The target was ADP-ribosyl cyclase from Eubacteriales.

Target sequence: MKVGDYSKMASYFDTSSPVDSAVFWSGNKEGAAVYANSVGGTIMEQTPGGQVFDNWRGLQGMYPEWDMGITPQKPIWTALSSQYAEGASGNVTYAVKEGYANPKSVWKTVEFPILKDLQDDGIVTNITTHVIKE

Starting nanobody, numbered sequentially along the chain: EVQLVESGGGLVQPGGSLRLSCAASGFSSFAMSKIGWVRRAPGKGEELVAYIVPAFGLTDYADSVKGRFTISADISKNTAYLQMNSLRVEDTAVYYCAKGNYYRPPRFMHWGQGTLVTVSS

The predicted pose of the binder on its target:
């Protein structure tokens, strides 16, 4: 299955977010979810489509007809992450674990470039950083 | 500021070939962007000829050009290409490079100035 096939698959899953609500994260998913809940926002894994793929390894165990070997989960998460970023609007937040540094993160390589361009187009109004201190 | 600069248009005989280039600048997400070629012929509306999402290797073509045209991209140069083979008189048009997002509605947000392709004897 080619990377383009995974990008088409992502479009069948709802990762939409209301205006001003999208939260992106690195380093601490649970802390980002707590933060998002506190401000009426969402992280991708809380969207209907994100929940399906966040539980995917468990579903593969229940449905053996799926490939149980090394699955290229990174291309699928990359496609979902780009879809989630493209769907964001208004004020968005990057919730990052204190001290986190990874130049290869999905944030640095996929999400932020998209959000920056949406900001230049006036679709995203602000990109705010929230530091998670746990 | 987003800039899309087309080149490679010109006059060619039927059956000939041209290669269009679109040099993109002023934005951060070229690899994840939907980069397309849209053509406009006199008395006709716009036709999406082809698009590419470079990071995904995702391409699609209008039925009118499938098998004759090939879209490609070089991420390191932020440049998309349209190889046009077996050109026909009905391919005569101004060809615009356009940038949009794959998962948003299909409208392109940014456009180049266009390059004229004339196919005639």
């Amino acid at each position: 299955m080619k990377v383009g096939d995974y990008s088409k698959m992502a479009s069948y899953f709802d990762t939409s977010s209301p205006v001003d609500s999208a939260v992106f994260w690195s380093g601490n998913k649970e802390g980002a979810a707590v933060y998002a809940n506190s401000v009426g926002g969402t992280i991708m894994e809380q969207t209907p489509g994100g929940q399906v793929f966040d539980n995917w390894r468990g579903l593969q165990g229940m449905y053996p007809e799926w490939d149980m070997g090394i699955t290229p989960q990174k291309p699928i998460w990359t496609a979902l992450s780009s879809q989630y970023a493209e769907g964001a609007s208004g004020n968005v937040t990057y919730a990052v674990k204190e001290g986190y540094a990874n130049p290869k993160s999905v944030w640095k390589t996929v999400e932020f470039p998209i959000l920056k361009d949406l900001q230049d187009d006036g679709i995203v109004t602000n990109i705010t950083t929230h530091v998670i201190k746990e | 500021e987003v800039q899309l600069v087309e080149s490679g248009g010109g006059l060619v005989q039927p059956g000939g070939s041209l290669r269009l280039s679109c040099a993109a600048s002023g934005f951060s997400s070229f690899a994840m962007s939907k980069i397309g070629w849209v053509r406009r012929a006199p008395g006709k509306g716009e036709e999406l000829v082809a698009y590419i999402v470079p990071a995904f290797g995702l391409t699609d073509y209008a039925d009118s050009v499938k098998g004759r045209f090939t879209i490609s991209a070089d991420i390191s140069k932020n440049t998309a290409y349209l190889q046009m083979n077996s050109l026909r008189v009905e391919d005569t048009a101004v060809y615009y490079c356009a940038k949009g997002n794959y998962y948003r509605p299909p409208r392109f947000m940014h456009w180049g100035q266009g390059t004229l392709v004339t196919v005639s004897s």

Nothing was measured: all structures and effects on binding were computed.

## Step 1: Y102R

The binder's Tyr102, in CDR3, hydrogen-bonded through its backbone to target Glu86. With Y102R, predicted affinity fell sharply, and the starting design remained the incumbent. The variant could not be placed reliably, so contacts offered no explanation.

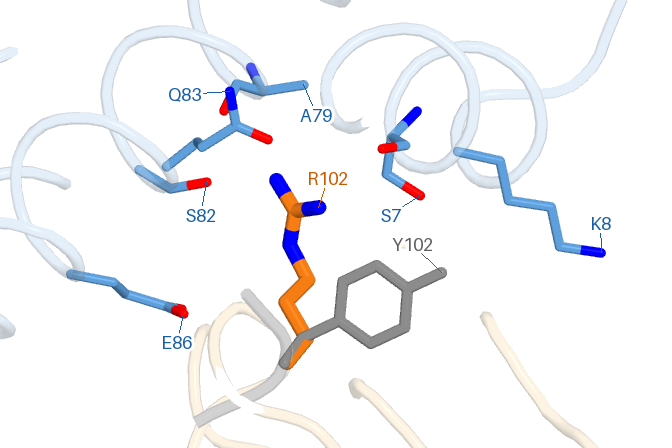
Y102R overlaid on the incumbent's pose near target Ser7, Gln83 and Glu86, with the old side chain gray, the new one orange and target residues blue. These views use one predicted model apiece and draw its polar contacts as dashes; only those that persist from model to model count as bonds in the text.

## Step 2: M32G/F56Y/R104G

The binder's Met32 (CDR1) lay against target Val110 and Ile114, its Phe56 (CDR2) against Val3, Ser7 and Ala79, and its Arg104 (CDR3) against Glu86 and Ile123. For M32G/F56Y/R104G, modelled binding was far lower. No dependable pose emerged. The glycines removed two interface side chains, a plausible cost, though no change was isolated.

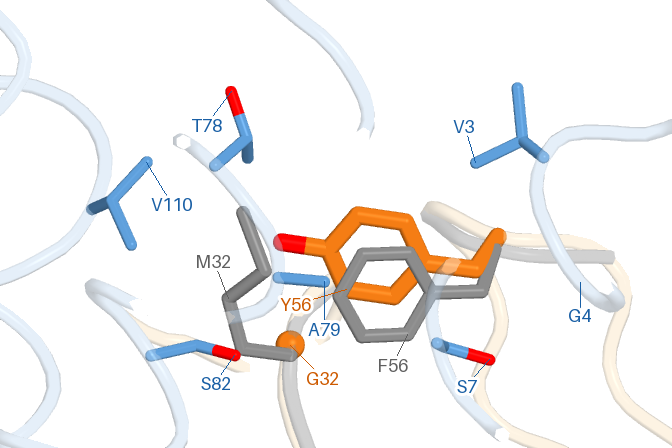
F56Y and M32G overlaid on the incumbent's pose near target Val3, Ser7 and Val110.

## Step 3: S28T

The binder's Ser28, in CDR1, touched target Pro113 and bonded through its backbone to Asp117. With S28T, computed binding came out about equal to the incumbent's, and serine stayed. Threonine added hydrogen bonds to target Asp117 and the Pro113 backbone, perhaps merely replacing bonds to water.

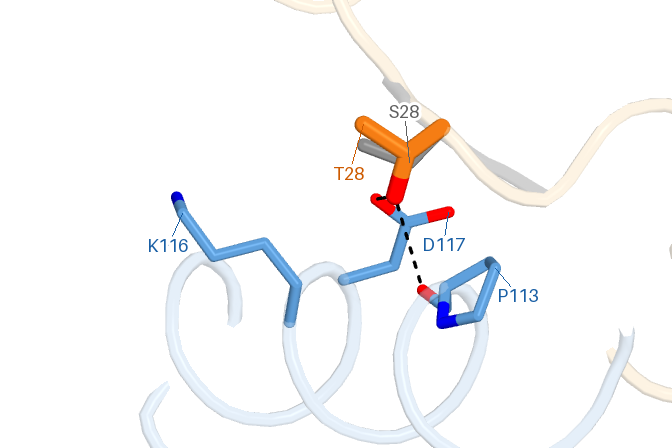
S28T beside target Pro113, Lys116 and Asp117.

## Step 4: M32F

The binder's Met32 rested on the target's nonpolar helix residues Val110 and Ile114. With M32F, predicted affinity rose greatly, and this variant became the incumbent. Phenylalanine kept both contacts and reached target Thr78, which binder Phe56 now touched too. A broad, rigid ring probably filled this hydrophobic patch better than flexible methionine.

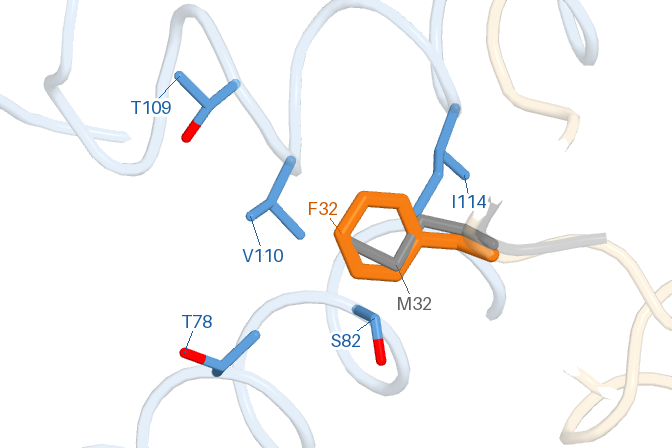
M32F among target Thr78, Val110 and Ile114.

## Step 5: F32Y

F32Y added a hydroxyl to the binder ring lying against target Thr78, Val110 and Ile114. Modelled binding was steady, and Phe32 was retained. Tyrosine touched the same residues, suggesting that the ring did the work and the hydroxyl was simply tolerated.

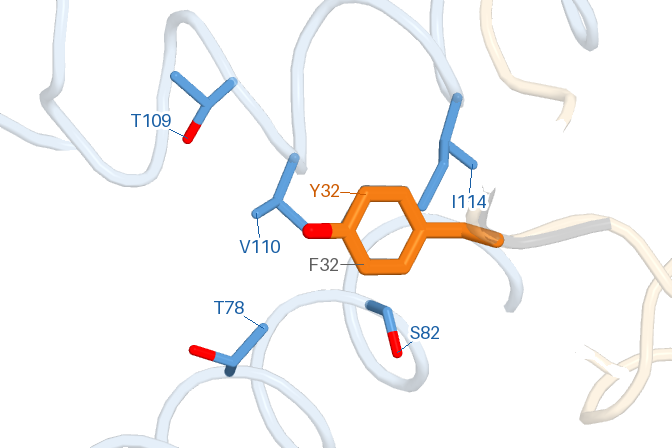
F32Y among target Thr78, Val110 and Ile114.

## Step 6: Y102W

The binder's Tyr102 engaged target Glu86 through its backbone alone. With Y102W, computed binding came out far weaker than the incumbent's. Tryptophan kept that bond, met target Ser7 and Gln83, and hydrogen-bonded to Ser82. However, binder Tyr103 lost target Ser7 and Ala10, and binder Ser29 lost Pro113. The larger ring may have won its contacts by displacing more useful ones.

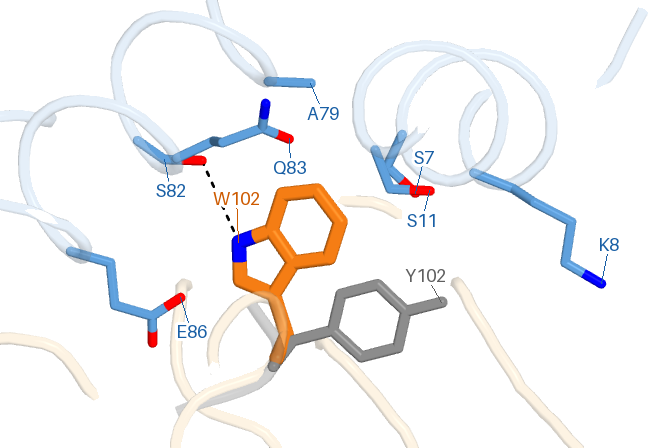
Y102W near target Ser7, Ser82, Gln83 and Glu86.

## Step 7: S28Y

The binder's small Ser28 sat by target Pro113 and Asp117. With S28Y, predicted affinity stayed about where it was, and the change was dropped. Tyrosine spread across target Pro113, Lys116 and Asp117. As with threonine, extra contact here seemed to count for little.

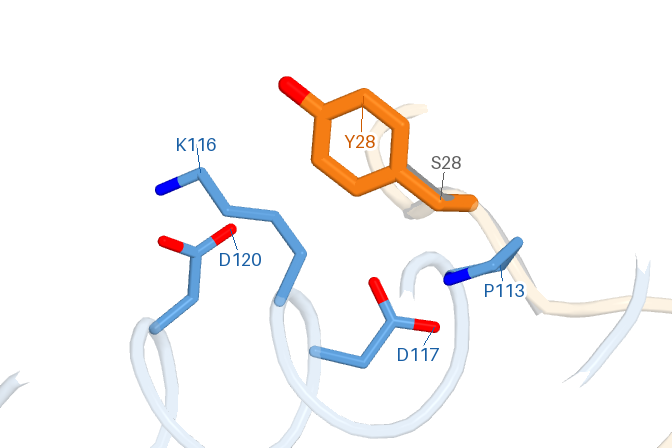
S28Y beside target Pro113, Lys116 and Asp117.

## Step 8: F56I/L58V/Y102H

In CDR2, binder Phe56 covered target Val3, Ser7, Thr78 and Ala79, and binder Leu58 leaned on Lys8; binder Tyr102 bonded to Glu86. For F56I/L58V/Y102H, modelled binding was much lower. Isoleucine reached only target Gly4 and Ser7, valine lost Lys8, and histidine added a hydrogen bond to Ser7. Reduced nonpolar coverage was a likely cost, although the changes could not be separated.

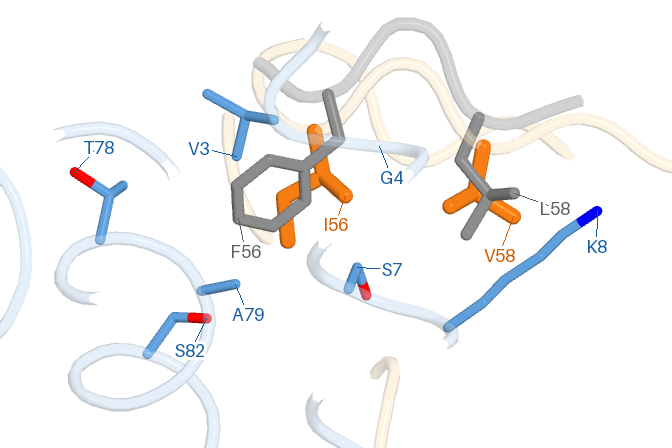
F56I and L58V near target Val3, Gly4, Ser7 and Lys8.

## Step 9: F27Y/S28R/Y103S

The binder's Phe27 grazed target Asp117, and its Ser28 touched Pro113. Its Tyr103, in CDR3, lay against target Ala10, Gln83 and Glu86 and bonded to the Ser7 backbone. With F27Y/S28R/Y103S, computed binding came out far weaker than the incumbent's.

Binder Tyr27 settled against target Asp117, and binder Arg28 formed salt bridges with Asp117 and Asp120. But binder Ser103 made no lasting contact, and neighbouring Arg104 lost its bonds to target Glu86. The losses in CDR3 probably outweighed the new charge pairing.

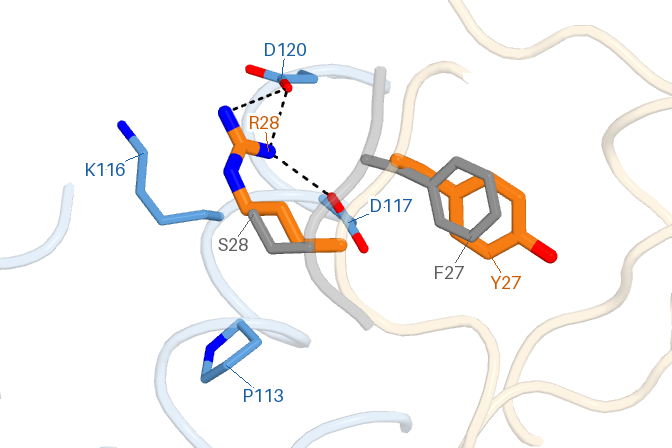
S28R and F27Y beside target Pro113, Asp117 and Asp120.

## Step 10: F56T

The binder's Phe56 bridged two helical stretches of the target, Val3 and Ser7 on one and Thr78 and Ala79 on the other. With F56T, predicted affinity fell steeply. Threonine preserved a backbone bond to target Gly4 and hydrogen-bonded to Ser7, but the ring's packing vanished and some CDR3 contacts went too. A small polar group apparently could not replace that broad surface.

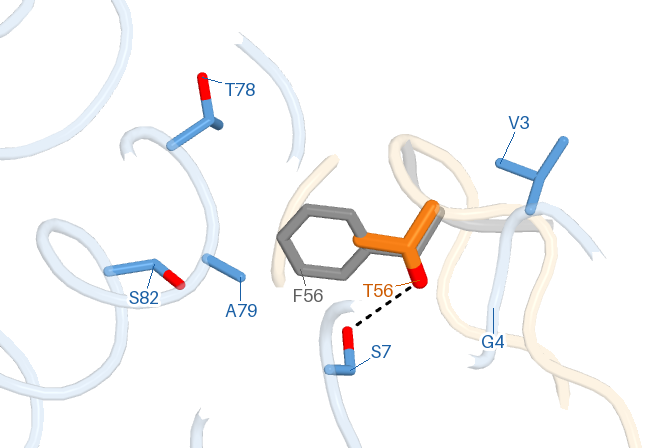
F56T among target Val3, Ser7, Thr78 and Ala79.

## Step 11: S28Y/S29H/R104K

The binder's Ser28 and Ser29 both met target Pro113 and Asp117, with Ser29 also touching Ile114. Its Arg104 bonded to the target backbone at Glu86 and Ala88. For S28Y/S29H/R104K, modelled binding was far lower, and no trustworthy pose was found. Since S28Y alone had been neutral, suspicion fell on the other changes: histidine is bulkier than serine, and lysine lacks arginine's spread of hydrogen-bond donors.

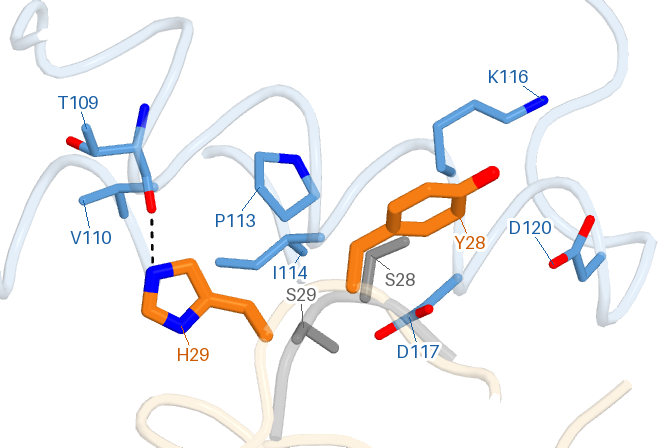
S28Y and S29H near target Pro113, Ile114 and Asp117.

## Step 12: Y102P/Y103F/M109Q

The binder's Tyr102 and Tyr103 both made backbone bonds to target Glu86, and its Met109, also in CDR3, touched Asp121. With Y102P/Y103F/M109Q, computed binding came out much weaker than the incumbent's. Both bonds disappeared, phenylalanine held only target Gln83 and Glu86, and glutamine found no stable partner. Proline lacks an amide hydrogen and restricts the backbone, so it may have distorted the loop, though it was not tested alone.

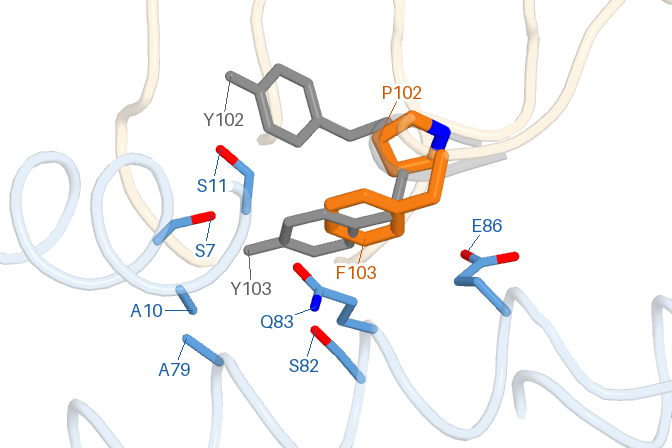
Y103F and Y102P near target Ser7, Gln83 and Glu86.

## Step 13: F32Y/Y103H/R104L

The binder's Phe32 occupied the hydrophobic patch, while its Tyr103 and Arg104 gripped the region around target Glu86. With F32Y/Y103H/R104L, predicted affinity dropped heavily. Tyrosine missed target Thr78, and histidine bonded to Ser82 and Gln83 but lost Ser7 and Ala10. Leucine kept only a backbone bond to target Glu86. Because F32Y alone had been tolerated, the CDR3 changes were the likelier cause.

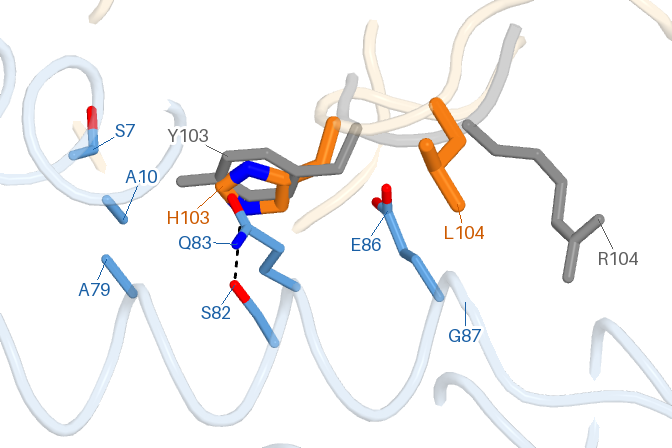
Y103H and R104L near target Ser82, Gln83 and Glu86.

## Step 14: S28I/L58Y/Y103F

The binder's Ser28 touched target Pro113, its Leu58 touched Lys8, and its Tyr103 bonded to the Ser7 backbone. For S28I/L58Y/Y103F, modelled binding was far lower. Isoleucine added target Lys116, and tyrosine traded Lys8 for Gly4. Phenylalanine remained well packed but had no hydroxyl for target Ser7. Either loss could have mattered, given how tolerant binder position 28 had seemed.

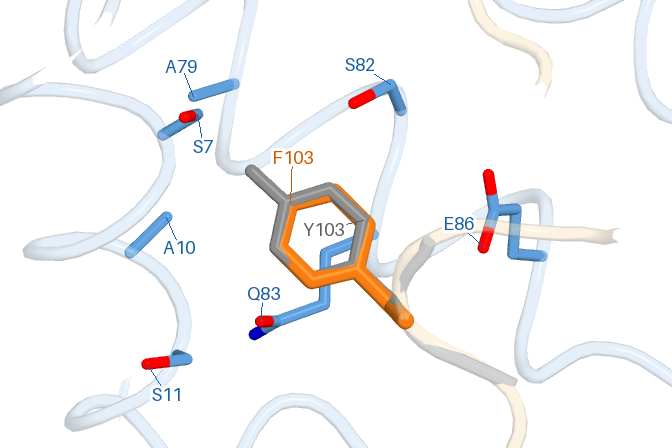
Y103F among target Ser7, Ala10, Gln83 and Glu86.

## Step 15: A55H/N101Y/M109Q

The binder's Ala55 (CDR2) brushed target Val3, its Asn101 (CDR3) touched Glu86, and its Met109 touched Asp121. With A55H/N101Y/M109Q, computed binding came out stronger than the incumbent's, and all three changes were kept.

Tyrosine lay against target Glu86, Asp117 and Leu118, hydrogen-bonding to Asp121 and the backbones of Asp117 and Leu118. Histidine and glutamine only skimmed the target, and binder Arg104 lost the bond from its own backbone to Glu86. The tyrosine's longer reach and hydroxyl offered a plausible explanation, but no variant isolated it.

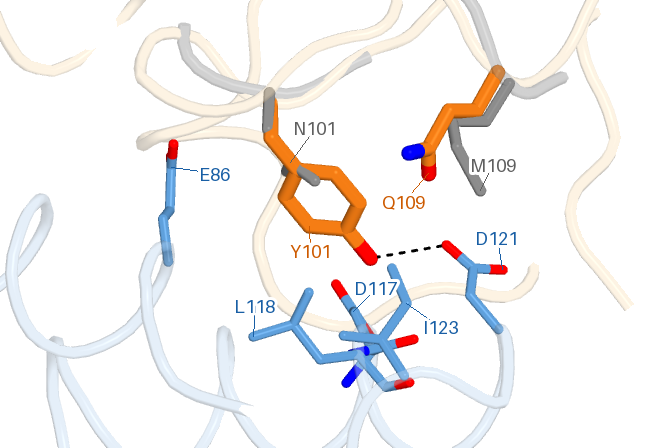
N101Y and M109Q near target Glu86, Asp117, Leu118 and Asp121.

## What the predictions favored

The best design carried M32F/A55H/N101Y/M109Q. It had a confidently modelled interface and was predicted to bind far better than the start.

Final sequence: EVQLVESGGGLVQPGGSLRLSCAASGFSSFAFSKIGWVRRAPGKGEELVAYIVPHFGLTDYADSVKGRFTISADISKNTAYLQMNSLRVEDTAVYYCAKGYYYRPPRFQHWGQGTLVTVSS

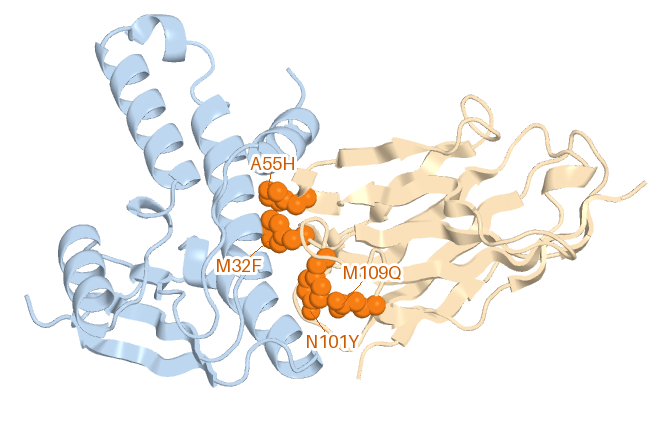
The whole final complex, with the target pale blue, the binder pale orange and side chains that differ from the start as orange spheres.

The predictions favored aromatic rings against the target's helices: phenylalanine or tyrosine at binder position 32, over Thr78, Val110 and Ile114, and phenylalanine at binder position 56, between Val3 and Ala79. In CDR3 they favored keeping Tyr102, Tyr103 and Arg104 around target Glu86, the latter two with side chains able to hydrogen-bond to the target backbone. Binder Tyr101 appeared to extend this network toward target Asp121. The evidence for binder positions 101, 103 and 104, like that for keeping small Ser29 and nonpolar Leu58, came only from combined changes.

Binder position 28 accepted threonine or tyrosine without predicted benefit. The changes to avoid were shrinking the binder's Phe56, replacing its Tyr102, and adding contacts at the expense of those CDR3 already made.